Nanobody design against a methylated-DNA--[protein]-cysteine S-methyltransferase

The target was a methylated-DNA--[protein]-cysteine S-methyltransferase from Candidatus Altarchaeota, possibly a single domain of it. Enzymes of this family repair alkylated DNA by transferring the alkyl group to one of their own cysteines. The site consisted of two helical stretches and the loops next to them.

Target sequence: MALESDLARYYNGRVVDFSGYELDLTYSTGFQKMVWRVVRKIPYGKTLTYREVAEALGMPKAARAVGNALNENPTPILIPCHRVVGSRDIGGFRGGSALKKRLLKLEGVL

Starting nanobody, a VHH of 114 residues: QVQLVESGGGLVQVGGSLRLSCVVSGSIPSFGLVGWYRQAPGKRREMVADIFGNGNTDYAGSVKGRFTISRDNAKKTSYLQMNNVKPEDTGVYYCRLLTRNLYWGQGTQVTVSS

Computed backbone of the complex, before any changes:
Amino acid sequence: MALESDLARYYNGRVVDFSGYELDLTYSTGFQKMVWRVVRKIPYGKTLTYREVAEALGMPKAARAVGNALNENPTPILIPCHRVVGSRDIGGFRGGSALKKRLLKLEGVL
Amino acid sequence: QVQLVESGGGLVQVGGSLRLSCVVSGSIPSFGLVGWYRQAPGKRREMVADIFGNGNTDYAGSVKGRFTISRDNAKKTSYLQMNNVKPEDTGVYYCRLLTRNLYWGQGTQVTVSS
Repeated sequence: MALESDLARYYNGRVVDFSGYELDLTYSTGFQKMVWRVVRKIPYGKTLTYREVAEALGMPKAARAVGNALNENPTPILIPCHRVVGSRDIGGFRGGSALKKRLLKLEGVL
Repeated sequence: QVQLVESGGGLVQVGGSLRLSCVVSGSIPSFGLVGWYRQAPGKRREMVADIFGNGNTDYAGSVKGRFTISRDNAKKTSYLQMNNVKPEDTGVYYCRLLTRNLYWGQGTQVTVSS
């Protein structure tokens, strides 16, 4: 399967673009979809803060709501929520902060 | 109404330079993520470059090192500086704004002549 091969390449440290994979987001809210659309555009090895995501949506005071939406991410990696960080720390992650640190190290951010 | 207007297209010789502009007018929630896309006749529209509000950029491999995307937030304007153009850069160039909604411009034609 192409997705399984691309995931294996990603975990081996290769730069992989997952933007071409369609996602079934039937049960996601409109706000979640807006957040994930921005987050999917964050390139490998780069980050945005929760505030910067909120600012892109024209909702500069919604950083906590952005974090909540990212915590509900149904498909980590394909929606690269690990690339969204706090201004002073890496922030939370549904799979735990250790996994987030590993993904950021894999991409050369840390 | 929100309008995105591209300008600066035209005829350019191979190896030459051209600067495209995209001006956003109207009431928008934010001057969010701006992208430039292009479409050659008979081809799919493809991403050329993106720029986030914080200045982070992303480029298609085919234009890296030759094109530079930039933005002027005060003017709600994005620029695409096209250097060392090639025949395969010919096409209609579209500006795209991603904020709460997705907005597209009508496009500007770029033709690279030998």

Residues are numbered sequentially along each chain, without an antibody numbering scheme. On the target, M34, R37, V38 and K41 lay in one helical stretch and E52, E55, A56 and L57 in the other. I42, P43, K46, T47 and L48 belonged to the connecting loop, and G58 and M59 to the loop beyond. Nothing here was made or assayed; every structure and outcome is a computed prediction. Each round changed the incumbent, meaning the best design up to that point.

Round 1. The change T99->L in CDR3 scored far below the starting design. The threonine had hydrogen-bonded to the backbone of target A56. Leucine has no hydroxyl to offer and takes up more room, so it probably could not satisfy that backbone group. The variant had no reliable pose in which to check this.

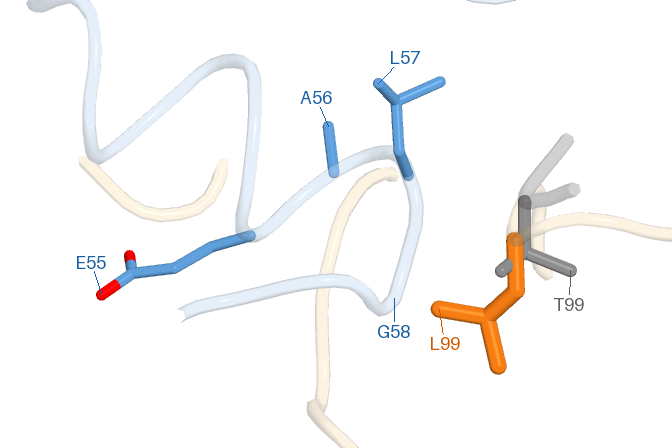
The T99->L change near target E55, A56, L57 and G58, with the old side chain in gray, the new one in orange and target residues in blue. These views use one predicted model apiece and draw its polar contacts as dashes; some don't hold up in repeat predictions, and the text doesn't count them.

Round 2. With F52->W in CDR2, the modelled interface deteriorated sharply. The phenylalanine had rested against target K41, I42, P43 and L48, a largely nonpolar surface if one includes the lysine's hydrocarbon stem. Tryptophan preserved the aromatic character, yet the complex could no longer be placed with confidence. The larger indole ring may simply have been too much for the space.

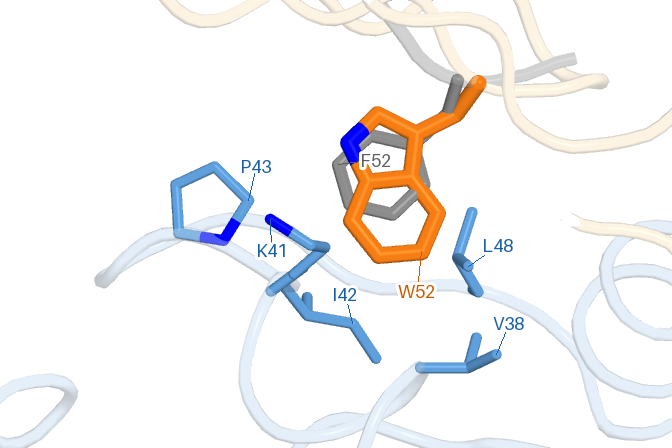
The F52->W change with target V38, K41, I42, P43 and L48.

Round 3. N56->I, also in CDR2, gave a better predicted binder. The asparagine had lain against target K46 and hydrogen-bonded to the backbone of T47. Isoleucine gave up that bond, stayed against K46 and reached target P43, which binder F52 ceased to touch. A branched hydrocarbon suits a proline ring and a lysine stem, and that packing apparently outweighed the lost polar contact. This variant became the incumbent.

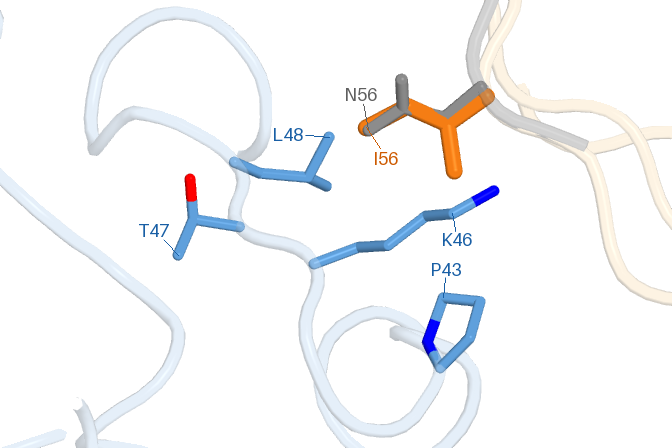
The N56->I change with target P43, K46, T47 and L48.

Round 4. I56->S was computed to be strongly unfavorable. The isoleucine had covered target P43 and K46, whereas the serine variant found no convincing pose. Since asparagine had been workable here, polarity alone was an unlikely explanation. More plausibly, serine was too short to provide either the isoleucine's packing or the asparagine's hydrogen bond.

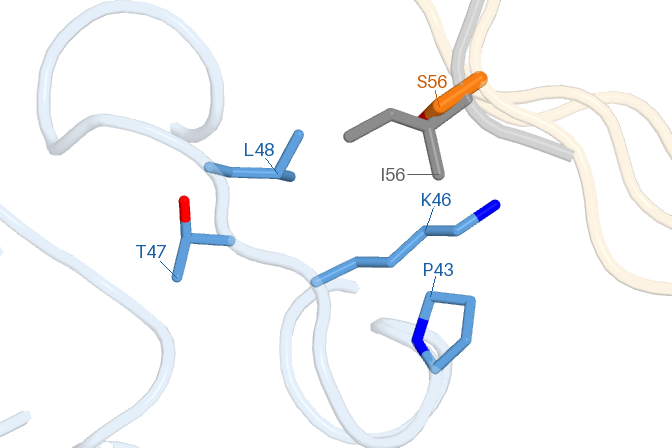
The I56->S change, laid onto the earlier design's pose, with target P43, K46, T47 and L48.

Round 5. F52->G scored far below the incumbent. Removing the side chain took away the ring that had contacted target K41, I42 and L48, and no dependable pose remained. Glycine may also have loosened CDR2. Taken with the tryptophan result, this suggested a space that needed filling and that fitted a phenyl ring closely.

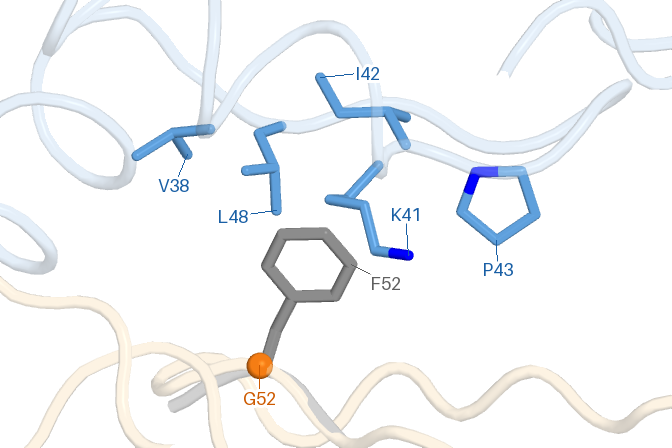
The F52->G change, laid onto the earlier design's pose, with target V38, K41, I42, P43 and L48.

Round 6. G32->Y in CDR1 left the score essentially level. The glycine had only grazed target A56, and the tyrosine made no consistent contact of its own. Its surroundings shifted: binder P29 settled against target G58, and binder F31 against L48 and E52. Meanwhile binder S30 lost its hydrogen bonds to the backbone of target A56 and G58, and binder N54 stopped packing against E52. Gains and losses seemed to cancel, and the incumbent kept its glycine.

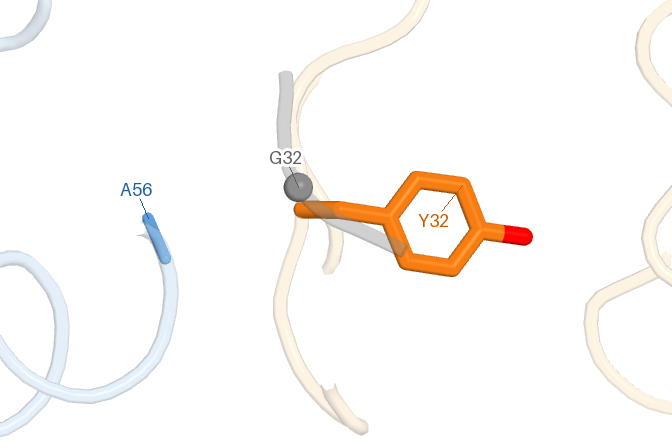
The G32->Y change with target A56.

Round 7. L102->S in CDR3 made a much poorer predicted binder. Leucine had leaned on target R37, presumably along its aliphatic portion, while serine had no persistent contact with the target. Binder S30 lost its bonds to the backbone of A56 and G58, and the binder's framework Y37 lost a hydrogen bond to target K41. New packing of binder P29, L33 and D50 against target G58, A56 and K41, respectively, did not compensate. The leucine may have been bracing the pose.

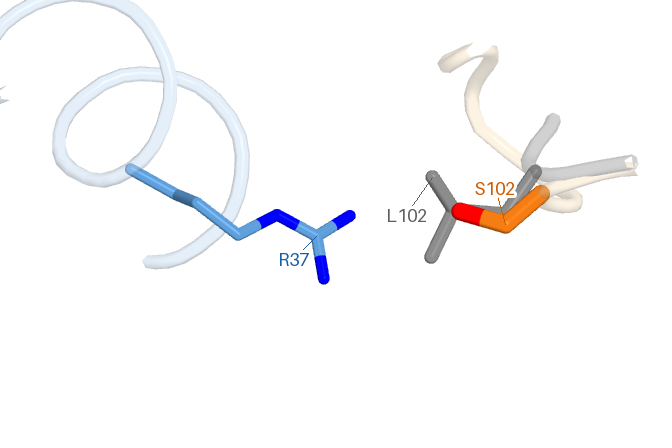
The L102->S change with target R37, the old binder laid onto the new pose.

Round 8. The conservative D50->E change in CDR2 was computed to be unfavorable. Aspartate had formed a salt bridge with target K41, and glutamate retained it while also packing against the lysine. The contacts therefore did not explain the decline. One possibility was that the longer, more flexible side chain paid a price to reach a partner already within range of aspartate.

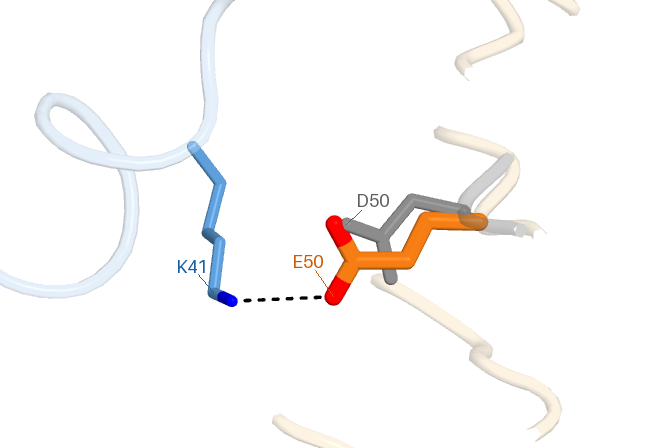
The D50->E change with target K41.

Round 9. On changing D58->Y, at the end of CDR2, the modelled interface deteriorated badly. The aspartate had sat against target P43. Aromatic rings often stack well on proline, but this variant yielded no trustworthy pose. Either the added bulk or the lost negative charge could have been responsible, and this change alone could not separate them.

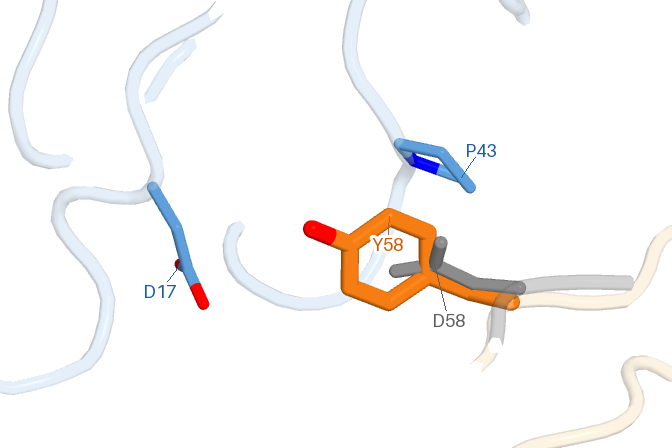
The D58->Y change with target D17 and P43.

Round 10. I56->K scored far below the incumbent. The isoleucine's packing against target P43 and K46 gave way to an uncertain pose. Lysine would have brought a positive charge close to K46 and replaced a compact side chain with a long, mobile one. Of the residues tried here, the predictions preferred an uncharged one of medium size, with the hydrophobic option ahead.

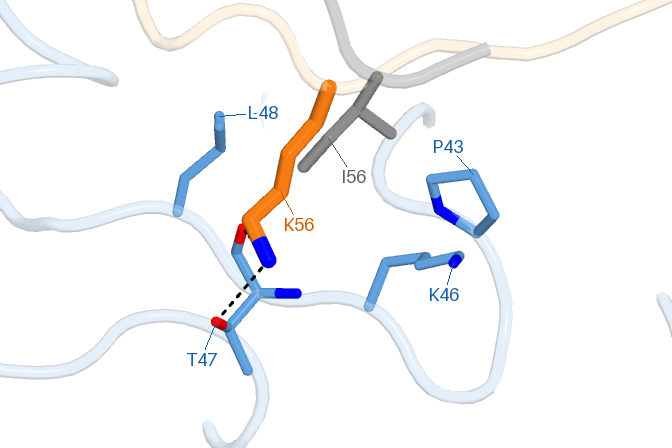
The I56->K change with target P43, K46, T47 and L48.

Round 11. With L98->M in CDR3, the modelled interface improved. Leucine had packed against target R37 and V38; methionine kept those contacts and extended to K41. The backbone of binder R100 also gained a hydrogen bond to target R37. The unbranched, pliable side chain probably followed this face of the helix more closely while remaining nonpolar. The design carrying I56 and M98 became the incumbent.

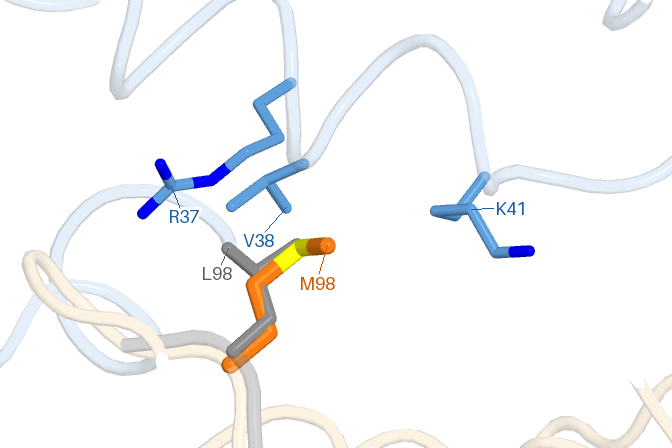
The L98->M change with target R37, V38 and K41.

Round 12. L102->Q was computed to be highly unfavorable. Like serine before it, glutamine failed to keep the leucine's contact with target R37. Binder S30 again lost its bonds to the backbone of A56 and G58, binder L33 moved from target K41 to A56, and binder P29 came against target G58 and P60. Glutamine was long enough to stand in for leucine, so the two results together pointed to a need for nonpolar character.

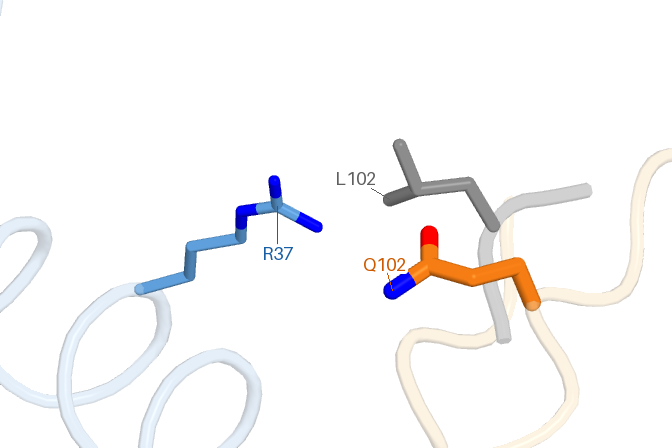
The L102->Q change with target R37.

Round 13. Changing N54->F in CDR2 produced a far poorer predicted binder. The asparagine had both packed against target E52 and hydrogen-bonded to it. With phenylalanine, no well-defined pose emerged. A bulky ring with no hydrogen-bond donor was probably a poor neighbor for the carboxylate.

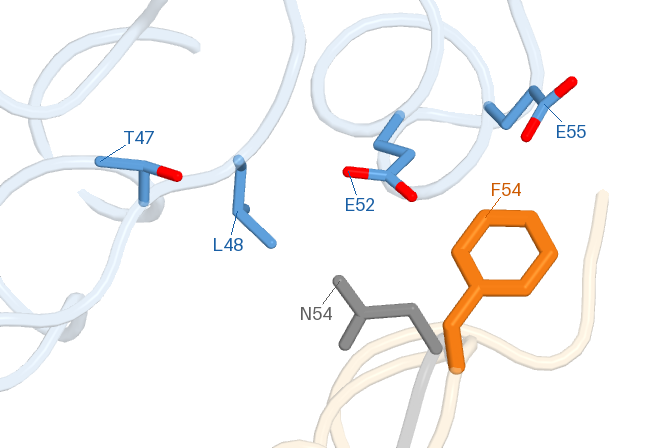
The N54->F change, laid onto the earlier design's pose, with target T47, L48, E52 and E55.

Round 14. P29->Y in CDR1 scored far below the incumbent. The proline had only brushed target L57 and G58, so lost contact could hardly account for the drop, and the variant offered no reliable pose to inspect. Proline restricts the backbone and may have held the neighboring binder S30 in position. Alternatively, the tyrosine may have been too large.

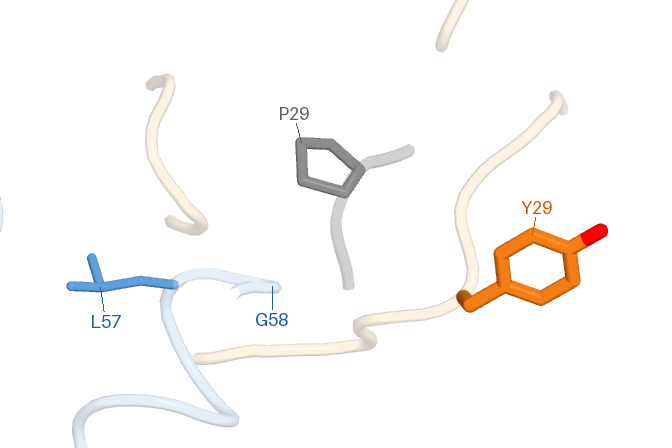
The P29->Y change, laid onto the earlier design's pose, with target L57 and G58.

Round 15. M98->Y caused the modelled interface to deteriorate severely. Methionine had spanned target R37, V38 and K41, but tyrosine kept only K41. Binder S30 lost its bonds to the backbone of A56 and G58, while binder P29, S30 and L33 picked up packing against target G58, P60 and A56, respectively. Binder R96 no longer sat near the like charge of target K41, but any relief was insufficient. A rigid ring apparently could not settle where leucine and methionine had.

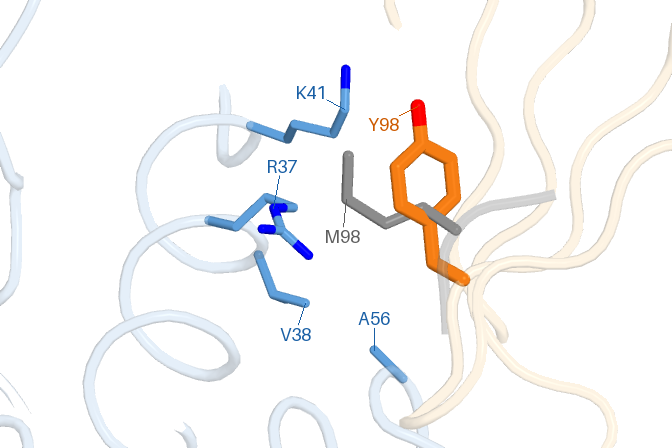
The M98->Y change with target R37, V38, K41 and A56.

Round 16. The charge reversal R100->E in CDR3 was computed to be strongly unfavorable. Arginine had packed against target M34 and M59, with its backbone hydrogen-bonded to R37. Glutamate retained only a main-chain hydrogen bond, now with target L57. Binder S30 and T99 lost their bonds to the backbone of target A56, and binder M98 left K41, although binder P29 gained contact with target G58. The arginine's long side chain probably mattered for reaching the methionines, though length and charge had changed together.

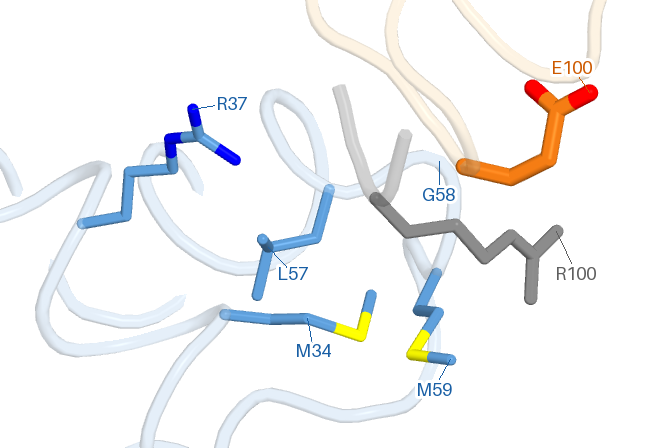
The R100->E change with target M34, R37, L57, G58 and M59.

Round 17. D50->E, now on the incumbent containing M98, gave a much poorer predicted binder. As before, glutamate kept the salt bridge to target K41 and added packing against it. This time binder M98 lost its contact with K41 and binder S30 its bonds to the backbone of A56 and G58, while binder P29 moved against target G58. The longer acid may have competed with the methionine for room around the lysine, which would fit the larger penalty in this background.

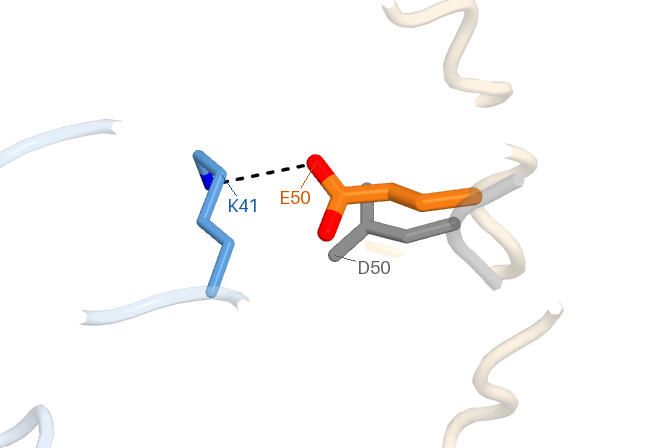
The D50->E change with target K41.

The best design overall was the incumbent from round 11, carrying N56->I/L98->M. It scored far above the starting nanobody, and its interface was predicted with moderate confidence.

Final sequence: QVQLVESGGGLVQVGGSLRLSCVVSGSIPSFGLVGWYRQAPGKRREMVADIFGNGITDYAGSVKGRFTISRDNAKKTSYLQMNNVKPEDTGVYYCRLMTRNLYWGQGTQVTVSS

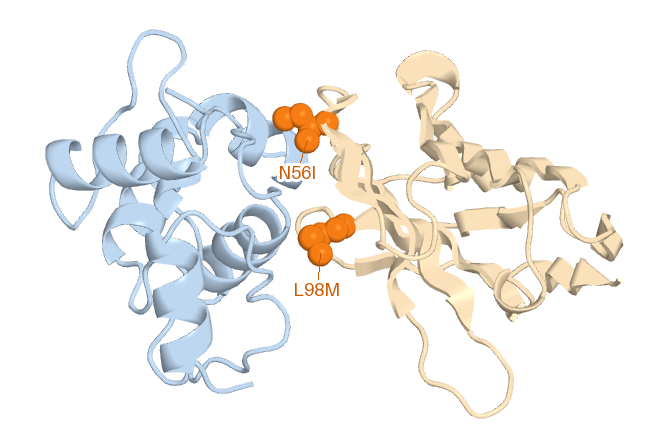
The whole final complex, with the target in pale blue, the binder in pale orange and the side chains changed by N56->I/L98->M as orange spheres.

What the predictions favored against this target was closely fitted nonpolar packing, much of it apparently on the stems of basic residues. Target K41 was the hub, salt-bridged to binder D50 and contacted by binder L33, F52 and M98. The preferred binder side chains were a short acid at 50, a phenyl ring at 52 and a branched hydrophobe at 56, the last against target P43 and K46. Along the helix, the predictions favored a flexible nonpolar chain at binder 98, leucine at 102 against target R37, and a long arginine at 100 against target M34 and M59.

They also favored keeping the binder's small polar residues: N54 for target E52, T99 for the backbone of A56, and D58 beside P43. Binder S30 hydrogen-bonded to the backbone of target E55, A56 and G58, though it was never changed directly and round 6 showed that some of its bonds could be traded away. The things to avoid were new or larger aromatic rings at binder positions 29, 52, 54, 58 and 98, shrinking 52 or 56, a positive charge at 56, an acid at 100, polar replacements at 102, a nonpolar one at 99, and a longer acid at 50.